Redesigning a minibinder against a biotin carboxyl carrier protein, one variant at a time

The target is the biotin carboxyl carrier protein of glutaconyl-CoA decarboxylase, from Bacteria.

Target sequence: MWEGERLIEAQLKRGGKTQVADQSKGTPVVVPMVGKIIAVDVKVGDKVEENSQMALLEAMKMEIPVVAPVSGTIKELNVSVGQTVQADTVLAVIE

Starting minibinder, 89 residues: MKELFKLFLVDGRRVELVAVSEDFEELKRRARELAREKLKDSPDKMYQIDRMIKDEEGRVYNAAILFVRKENGKVVILEYPGGVEVEEQ

This is the structural model for those sequences.
């Protein structure tokens, strides 16, 4: 069982700060499974729409779109083309 | 926590939301039917189901968990984590 939500929750709590400031960090976009990033379609500062493709992951012999879970602006981008990633890797943060 | 499933048609780099449901098995049946009816033997097109979870703080997490393709006239279903199911057409 992998649980990207569980890992993200642990990281958010690790800082010891419980103020709403962590909510201002936006919504994490988590990689769904182990694979290789073969395209990144967004940059920091880009506006994205919910359900639009942000990146393309090669896994299970497929090219799997990673879609935006919410509309917003890309605050962080933590992956590059060619990078191997794990389930629960935070690919980006949308604010 | 609330759990929601989204069905997408993936066409090359185009992604189109087709349906949303709280019932995964219903959405899987619909994806299978759509694949049978509308997909051709094309490597460019598939249906994808993402599982969406909203935590107590309102943060949203998505994960792709099911893919439906058509290969050699047959509907092929891949689940993650899981296995492959092939239907005769």
């Amino acid at each position: 069982m992998w649980e990207g939500e569980r890992l993200i929750e642990a990281q958010l709590k690790r800082g010891g700060k419980t103020q709403v400031a962590d909510q201002s960090k936006g919504t994490p976009v988590v990689v769904p499974m182990v694979g290789k990033i073969i395209a990144v379609d967004v940059k920091v500062g880009d506006k994205v729409e919910e359900n639009s493709q942000m990146a393309l992951l090669e896994a299970m012999k497929m090219e799997i779109p990673v879609v935006a879970p919410v509309s917003g602006t890309i605050k962080e981008l933590n992956v590059s083309v060619g990078q191997t990633v794990q389930a629960d890797t935070v690919l980006a943060v949308i604010e | 926590m609330k759990e929601l499933f989204k069905l997408f048609l993936v066409d090359g780099r185009r992604v189109e939301l087709v349906a949303v449901s709280e019932d995964f098995e219903e959405l899987k049946r619909r994806a299978r039917e759509l694949a049978r009816e509308k997909l051709k033997d094309s490597p460019d097109k598939m249906y994808q189901i993402d599982r969406m979870i909203k935590d107590e703080e309102g943060r949203v997490y998505n994960a792709a968990i099911l893919f439906v393709r058509k290969e050699n006239g047959k509907v092929v279903i891949l689940e993650y984590p899981g296995g492959v199911e092939v239907e005769e057409q």

Every structure and every change in binding described here is a computational model's prediction, and none of it has been observed in an experiment.

1. The R59->Y substitution is predicted to enhance affinity for the target, compared with the starting design. Position 59 is on the binder's fourth strand, where the original arginine has no steady contact with the target. The new tyrosine packs on the target's P28. The binder's own Y61, which covers P28 in the starting design, gives up that contact, so one tyrosine partly takes over from another. A likely reason for the gain is that an aromatic ring suits a proline surface better than a charged side chain that was finding no partner. Y59 is carried forward, and this variant becomes the current lead.

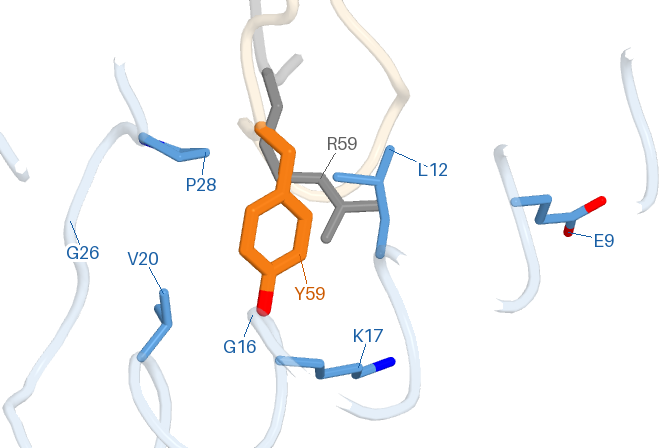
Close-up of R59->Y, with the old arginine in gray, the new tyrosine in orange and the target's residues, among them P28, G26 and V20, in blue. These views use one predicted model apiece and draw its polar contacts as dashes; the discussion ignores those that don't recur across predictions.

2. When introduced into this binder, R69->K is predicted to have no real effect on binding to the target. R69 sits further along the same fourth strand, and its long side chain packs on the target's M62. Lysine keeps the positive charge but makes only marginal contact with M62. Elsewhere, the binder's Y80 gains a contact with the target's M60. The lost and gained contacts may roughly offset each other, and the charge is the same in both versions. R69 stays, and the lead is unchanged.

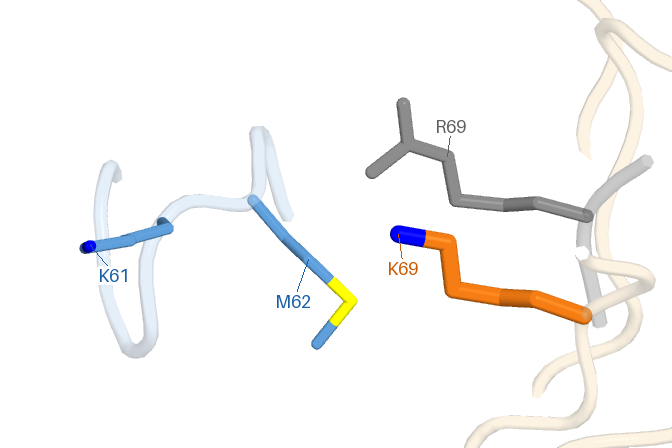
Close-up of R69->K beside the target's K61 and M62.

3. For the variant that combines Q48->R and F67->W, we'd expect binding to be far weaker than the current lead's. Q48, on the third strand, makes a side-chain hydrogen bond to the backbone of the target's P65 and also packs on that proline. Arginine keeps the hydrogen bond but loses the packing. F67, on the fourth strand, packs on the target's M33, M60, M62 and I64, and tryptophan still touches all four. Around them, the binder's F8 loses V67 and A63 loses P32. One possible reason is that the bulkier tryptophan fits less comfortably among those side chains, but the two substitutions were made together and the contacts can't say which one does the harm. Neither is kept.

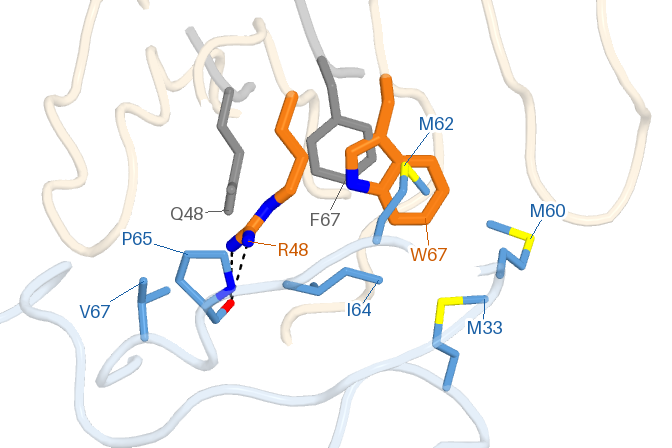
Close-up of F67->W and Q48->R, with the target's M33, M60, M62, I64, P65 and V67.

4. Following N62->E, the target is predicted to be bound better than by the current lead. In the lead, N62 on the fourth strand packs on the target's P69. In the new model the binder shifts on the target, and E62 packs on V30 instead, with its negative charge close to the like charge of D88. That proximity should be a cost, so it can't be the source of the gain. Next door, Y61 picks up backbone-to-backbone hydrogen bonds with P28 and V30 and packs on V29, though its side-chain packing on V30 goes, as does A63's contact with P32. The added backbone pairing may help, but the contacts don't settle the matter. E62 joins Y59 in the new lead.

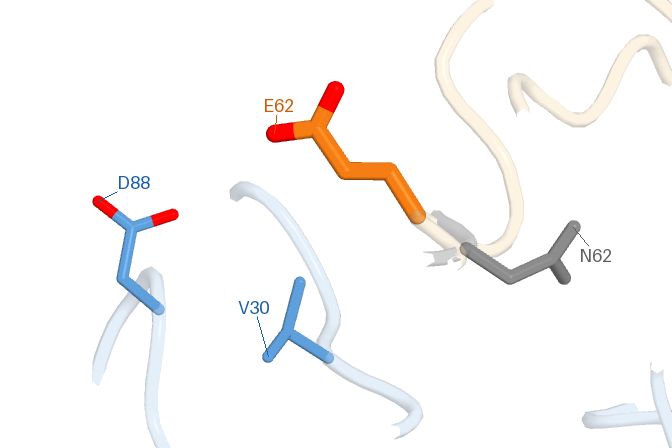
Close-up of N62->E near the target's V30 and D88, with the old binder laid onto the new pose.

5. It would seem from the model that Q48->M together with M52->R leaves affinity for the target higher. Both positions are on the third strand. At 48, the side-chain hydrogen bond to the backbone of P65 disappears, while methionine keeps the packing on that proline. At 52, the old methionine packs on the target's P69. The new arginine forms a salt bridge with E50 and a side-chain hydrogen bond to the backbone of P69. The binder shifts again: Y61 gives up its backbone hydrogen bonds with P28 and V30 but packs on V30 once more, E62 returns to P69, and A63 returns to P32. The positive charge placed opposite E50 is a plausible contributor, though with two substitutions made at once neither can claim the credit. Both are carried forward.

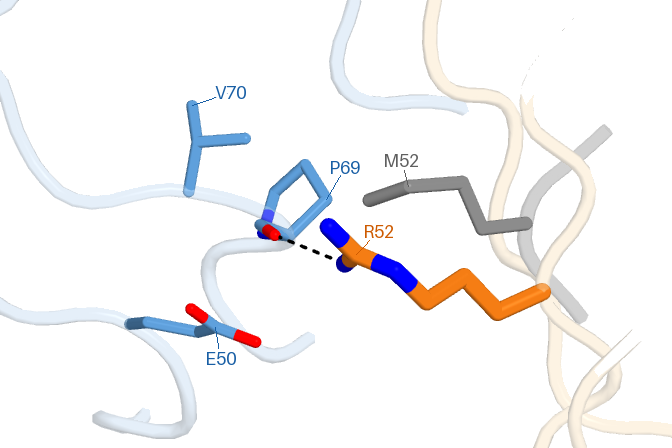
Close-up of M52->R with the target's E50, P69 and V70.

6. Our model suggests that V10->F combined with E62->P badly hinders recognition of the target. V10 is on the first strand and packs on the target's P65; phenylalanine holds that contact and adds L56. At 62, proline trades the contact with P69 for one with V30. The losses lie around them: R13 no longer forms its salt bridge with D41, R52 loses its salt bridge with E50, and Y61 leaves V30. Small gains, K6 on N51 and I65 on P32, don't make up for this. Proline has no backbone N-H to offer and is often poorly tolerated within a strand, which may matter at 62, but the larger side chain at 10 could also be involved. The lead stays as it was, with V10 and E62.

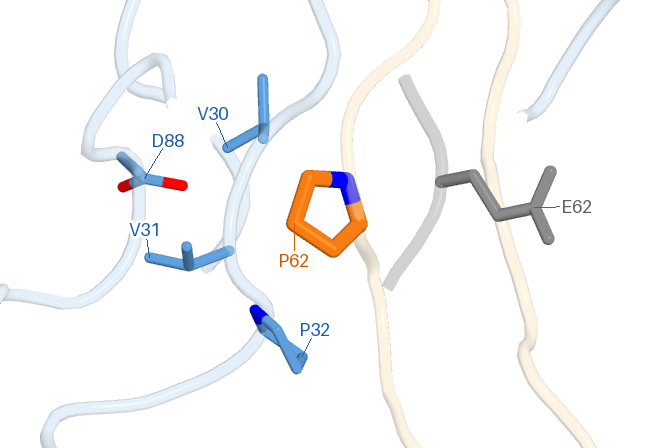
Close-up of E62->P with the target's V30, V31, P32 and D88, the old binder laid onto the new pose.

7. The L78->I substitution is predicted to be neutral with respect to affinity for the target. L78 is on the fifth strand and packs on the target's M60. Isoleucine, equally greasy and about the same size, keeps M60 and also reaches M62. In the shifted model the binder's R13 loses its salt bridge with D41, yet the predicted binding doesn't suffer noticeably. The close similarity of the two side chains is probably why so little changes. L78 is retained.

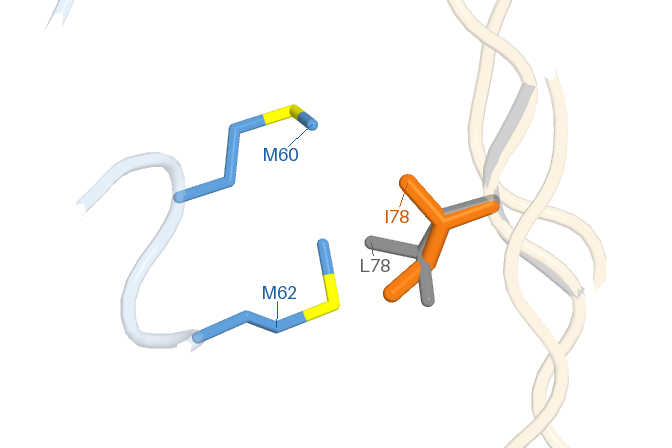
Close-up of L78->I against the target's M60 and M62, with the old binder laid onto the new pose.

8. When introduced into this binder, V10->T is expected to have no appreciable effect on binding to the target. This returns to the first-strand position facing P65, now with a side chain close to valine in size but carrying a hydroxyl group. Threonine still packs on P65, and the binder's V15 gains a contact with the target's Q53 as the model shifts. Similar size probably lets the proline contact survive the added polarity. V10 remains in the lead.

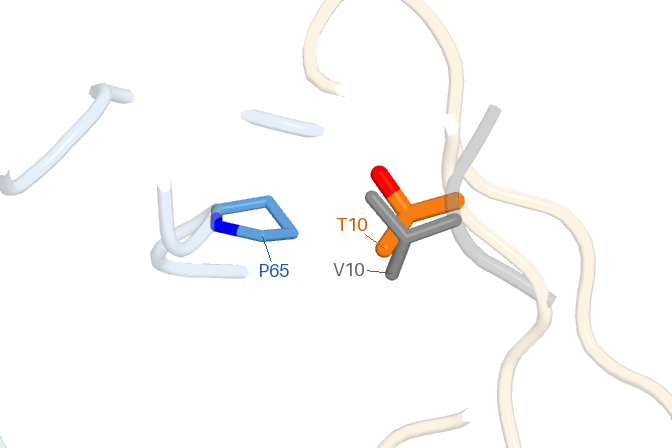
Close-up of V10->T beside the target's P65, with the old binder laid onto the new pose.

9. For the E88->D variant, we'd expect binding to be on par with the current lead's. Position 88 is in a loop at the very end of the binder chain, and neither the glutamate nor the aspartate makes a steady contact with the target. The two carry the same charge and differ only slightly in length, so a change this far from the interface has little to act on. The binder's modelled position does shift, without a noticeable consequence for predicted binding. E88 stays.

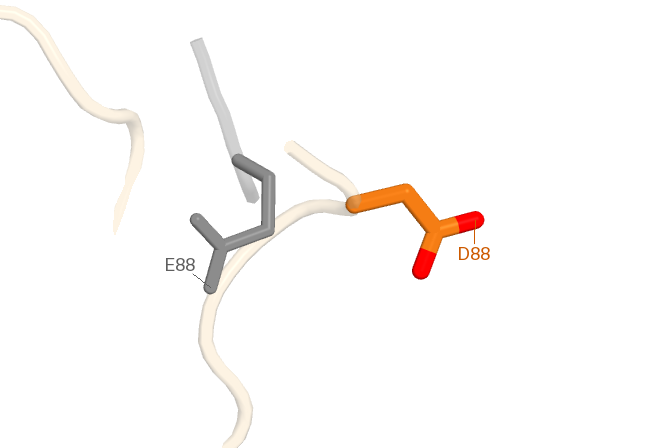
Close-up of E88->D, where no target residue is close enough to be drawn, with the old binder laid onto the new pose.

10. Following K2->R, the target is predicted to be bound about as well as by the current lead. K2 is near the start of the first strand and has no steady contact with the target, and neither does the arginine that replaces it. Both side chains are long and positively charged. With the charge preserved and no direct contact to win or lose, a flat result is unsurprising. K2 is kept.

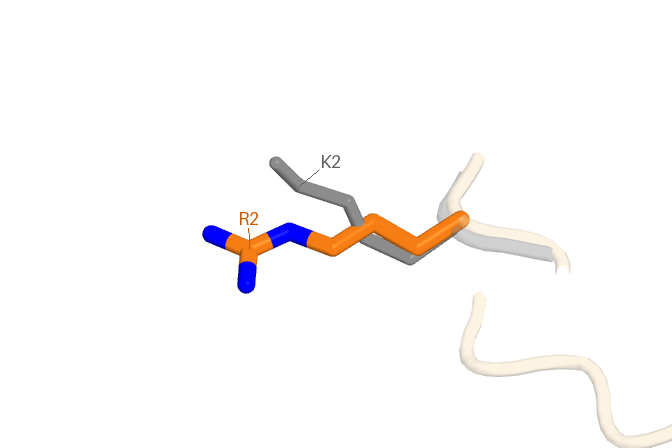
Close-up of K2->R, with no target residue near enough to be drawn and the old binder laid onto the new pose.

11. It would seem from the model that A64->R leaves affinity for the target far lower. A64, on the fourth strand, is a small residue packed on the target's P32. Arginine gives up that contact and instead makes a side-chain hydrogen bond to the backbone of P65. The damage spreads to its neighbors: A63 also loses P32, and F67 loses M62. The likely problem is size, since a long charged side chain is hard to fit where a small one was packed, and a single new hydrogen bond doesn't compensate. A64 is retained.

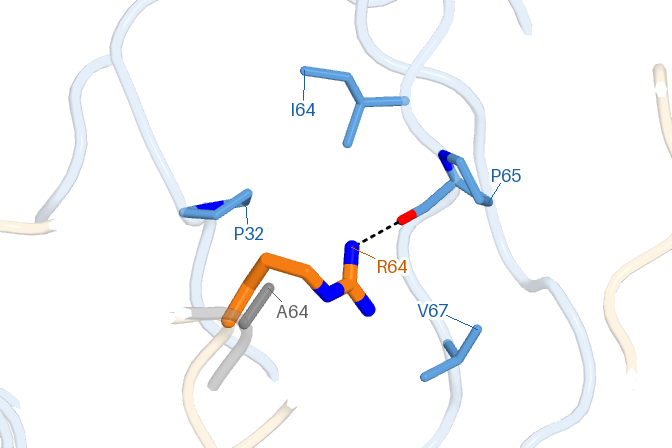
Close-up of A64->R with the target's P32, I64, P65 and V67, the old binder laid onto the new pose.

12. Our model suggests that K6->Y severely hinders recognition of the target. K6, on the first strand, forms a salt bridge with the target's E50 and a hydrogen bond to N51. Tyrosine comes only marginally near either residue. R52 of the binder gains a hydrogen bond to N51 but drops the one to the backbone of P69. The simplest reading is charge: tyrosine is neutral and can't replace lysine's attraction to E50. K6 stays in the lead.

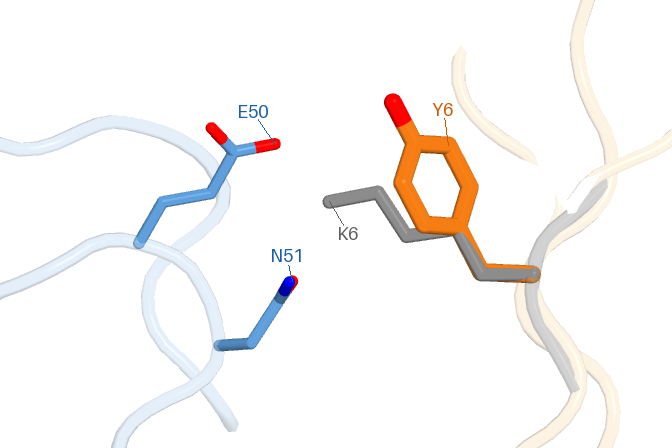
Close-up of K6->Y near the target's E50 and N51, with the old binder laid onto the new pose.

13. The Y80->E substitution is predicted to be neutral with respect to affinity for the target. Y80 is on the fifth strand, packed on the target's M33 and M60. Swapping an aromatic ring for a negatively charged side chain looks drastic, yet in the model glutamate still packs on both methionines. The carbon portion of its side chain may provide enough cover, which would mean the ring isn't essential here. Y80 is kept all the same, as the change brings no predicted gain.

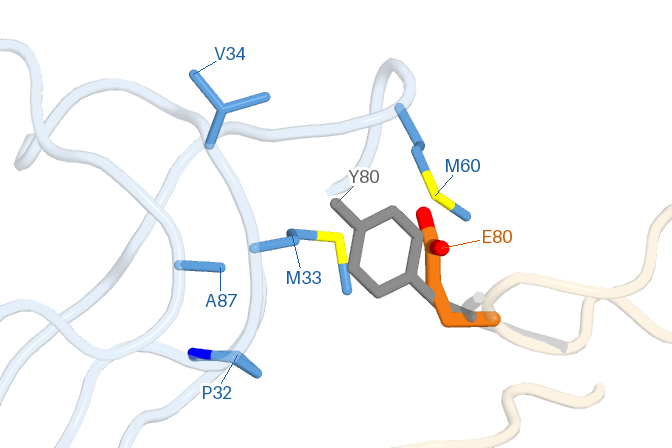
Close-up of Y80->E with the target's P32, M33, V34, M60 and A87.

14. When introduced into this binder, V15->T is predicted to make no clear difference to binding to the target. V15, on the second strand, packs on P65. Threonine leaves that proline, packs on V67 and forms a hydrogen bond to Q53. Its hydroxyl group makes the new bond possible, and this may balance the lost proline contact. The lead keeps V15.

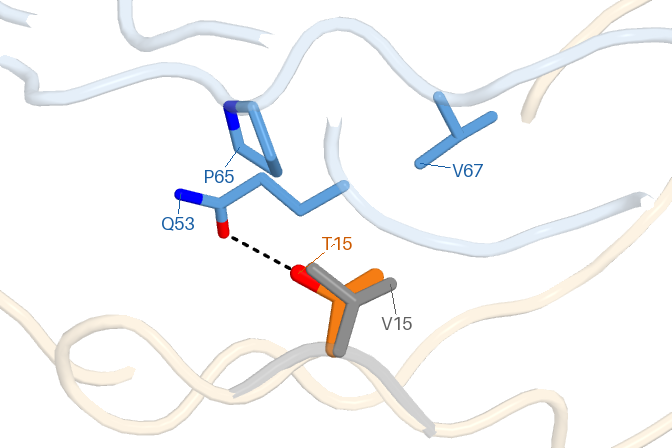
Close-up of V15->T with the target's Q53, P65 and V67, the old binder laid onto the new pose.

15. For the variant carrying both V15->A and E57->D, we'd expect binding to be on par with the current lead's. At 15, alanine is smaller than valine but still packs on P65. Position 57 is in a loop, where neither glutamate nor aspartate touches the target steadily. Nearby, R13 loses its salt bridge with D41 while gaining a backbone hydrogen bond to Q53 and packing on L56. These exchanges may cancel out, although a pair of substitutions could also hide small opposing effects. Neither is carried forward.

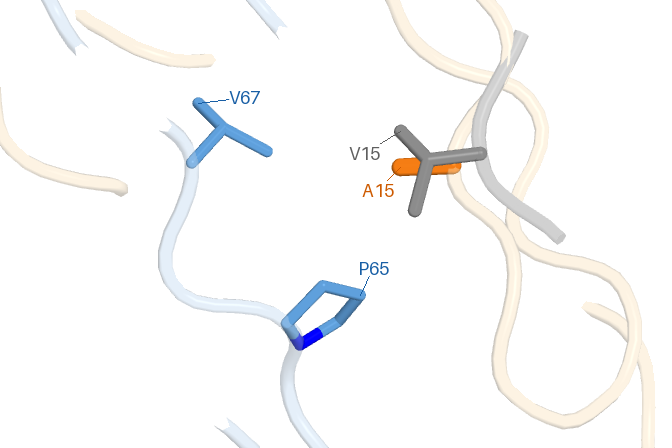
Close-up of V15->A beside the target's P65 and V67, with the old binder laid onto the new pose.

16. Following F67->I, the target is predicted to be bound worse than by the current lead. F67 on the fourth strand spans the target's M33, M60, M62 and I64. Isoleucine keeps M62 and I64 but no longer reaches M33 or M60, and a new contact between the binder's L78 and M62 doesn't make up the difference. Isoleucine is just as hydrophobic in character, so the smaller reach of its side chain is the likelier reason. F67 stays.

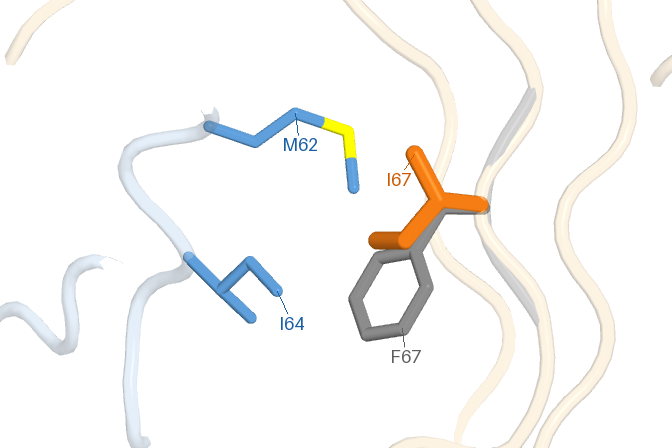
Close-up of F67->I with the target's M62 and I64, the old binder laid onto the new pose.

The best design overall is the variant from paragraph 5, which carries R59->Y, N62->E, Q48->M and M52->R. It is predicted to bind far better than the starting design.

Final minibinder: MKELFKLFLVDGRRVELVAVSEDFEELKRRARELAREKLKDSPDKMYMIDRRIKDEEGYVYEAAILFVRKENGKVVILEYPGGVEVEEQ

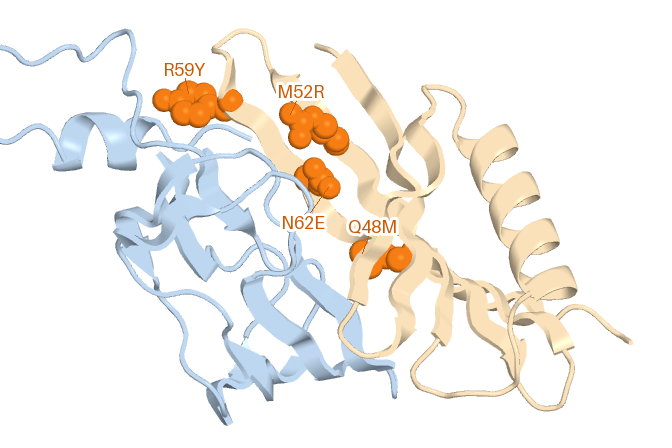
The whole final complex, with the target in pale blue, the binder in pale orange and the side chains that differ from the start shown as orange spheres.

What does this target want from a binder? The predictions favor a greasy, well-filled center with positive charge at one edge. The center is the target's M33, M60, M62 and I64; M60 and M62 flank K61, the lysine that carries biotin in this protein family. Binder position 67 covers all four and favors phenylalanine: isoleucine covers less and is predicted to be worse, while tryptophan appears only in a poor pair, so its own effect is uncertain.

At the edge, the target's E50 favors a positive partner. Lysine at position 6 looks important, and arginine at 52 adds a second positive charge, though it arrived together with methionine at 48. Position 64, against P32, favors a small side chain such as alanine and should not be given a long charged one. Tyrosine at 59 is favored over arginine, and glutamate at 62 over asparagine, although the contacts explain the latter poorly. Proline at 62 is best avoided, with the caution that it was tried only alongside a change at 10.

Other positions are forgiving. Positions 10 and 15, facing P65, accept threonine in place of valine, and 78 accepts leucine or isoleucine. Position 69 accepts arginine or lysine, and 80 accepts even glutamate for tyrosine. The salt bridge from R13 to D41 also seems dispensable, since it vanishes in two variants whose predicted binding holds steady. Conservative changes at 2 and 88, away from the interface, do little, so the predictions favor spending effort on the center and the charged edge.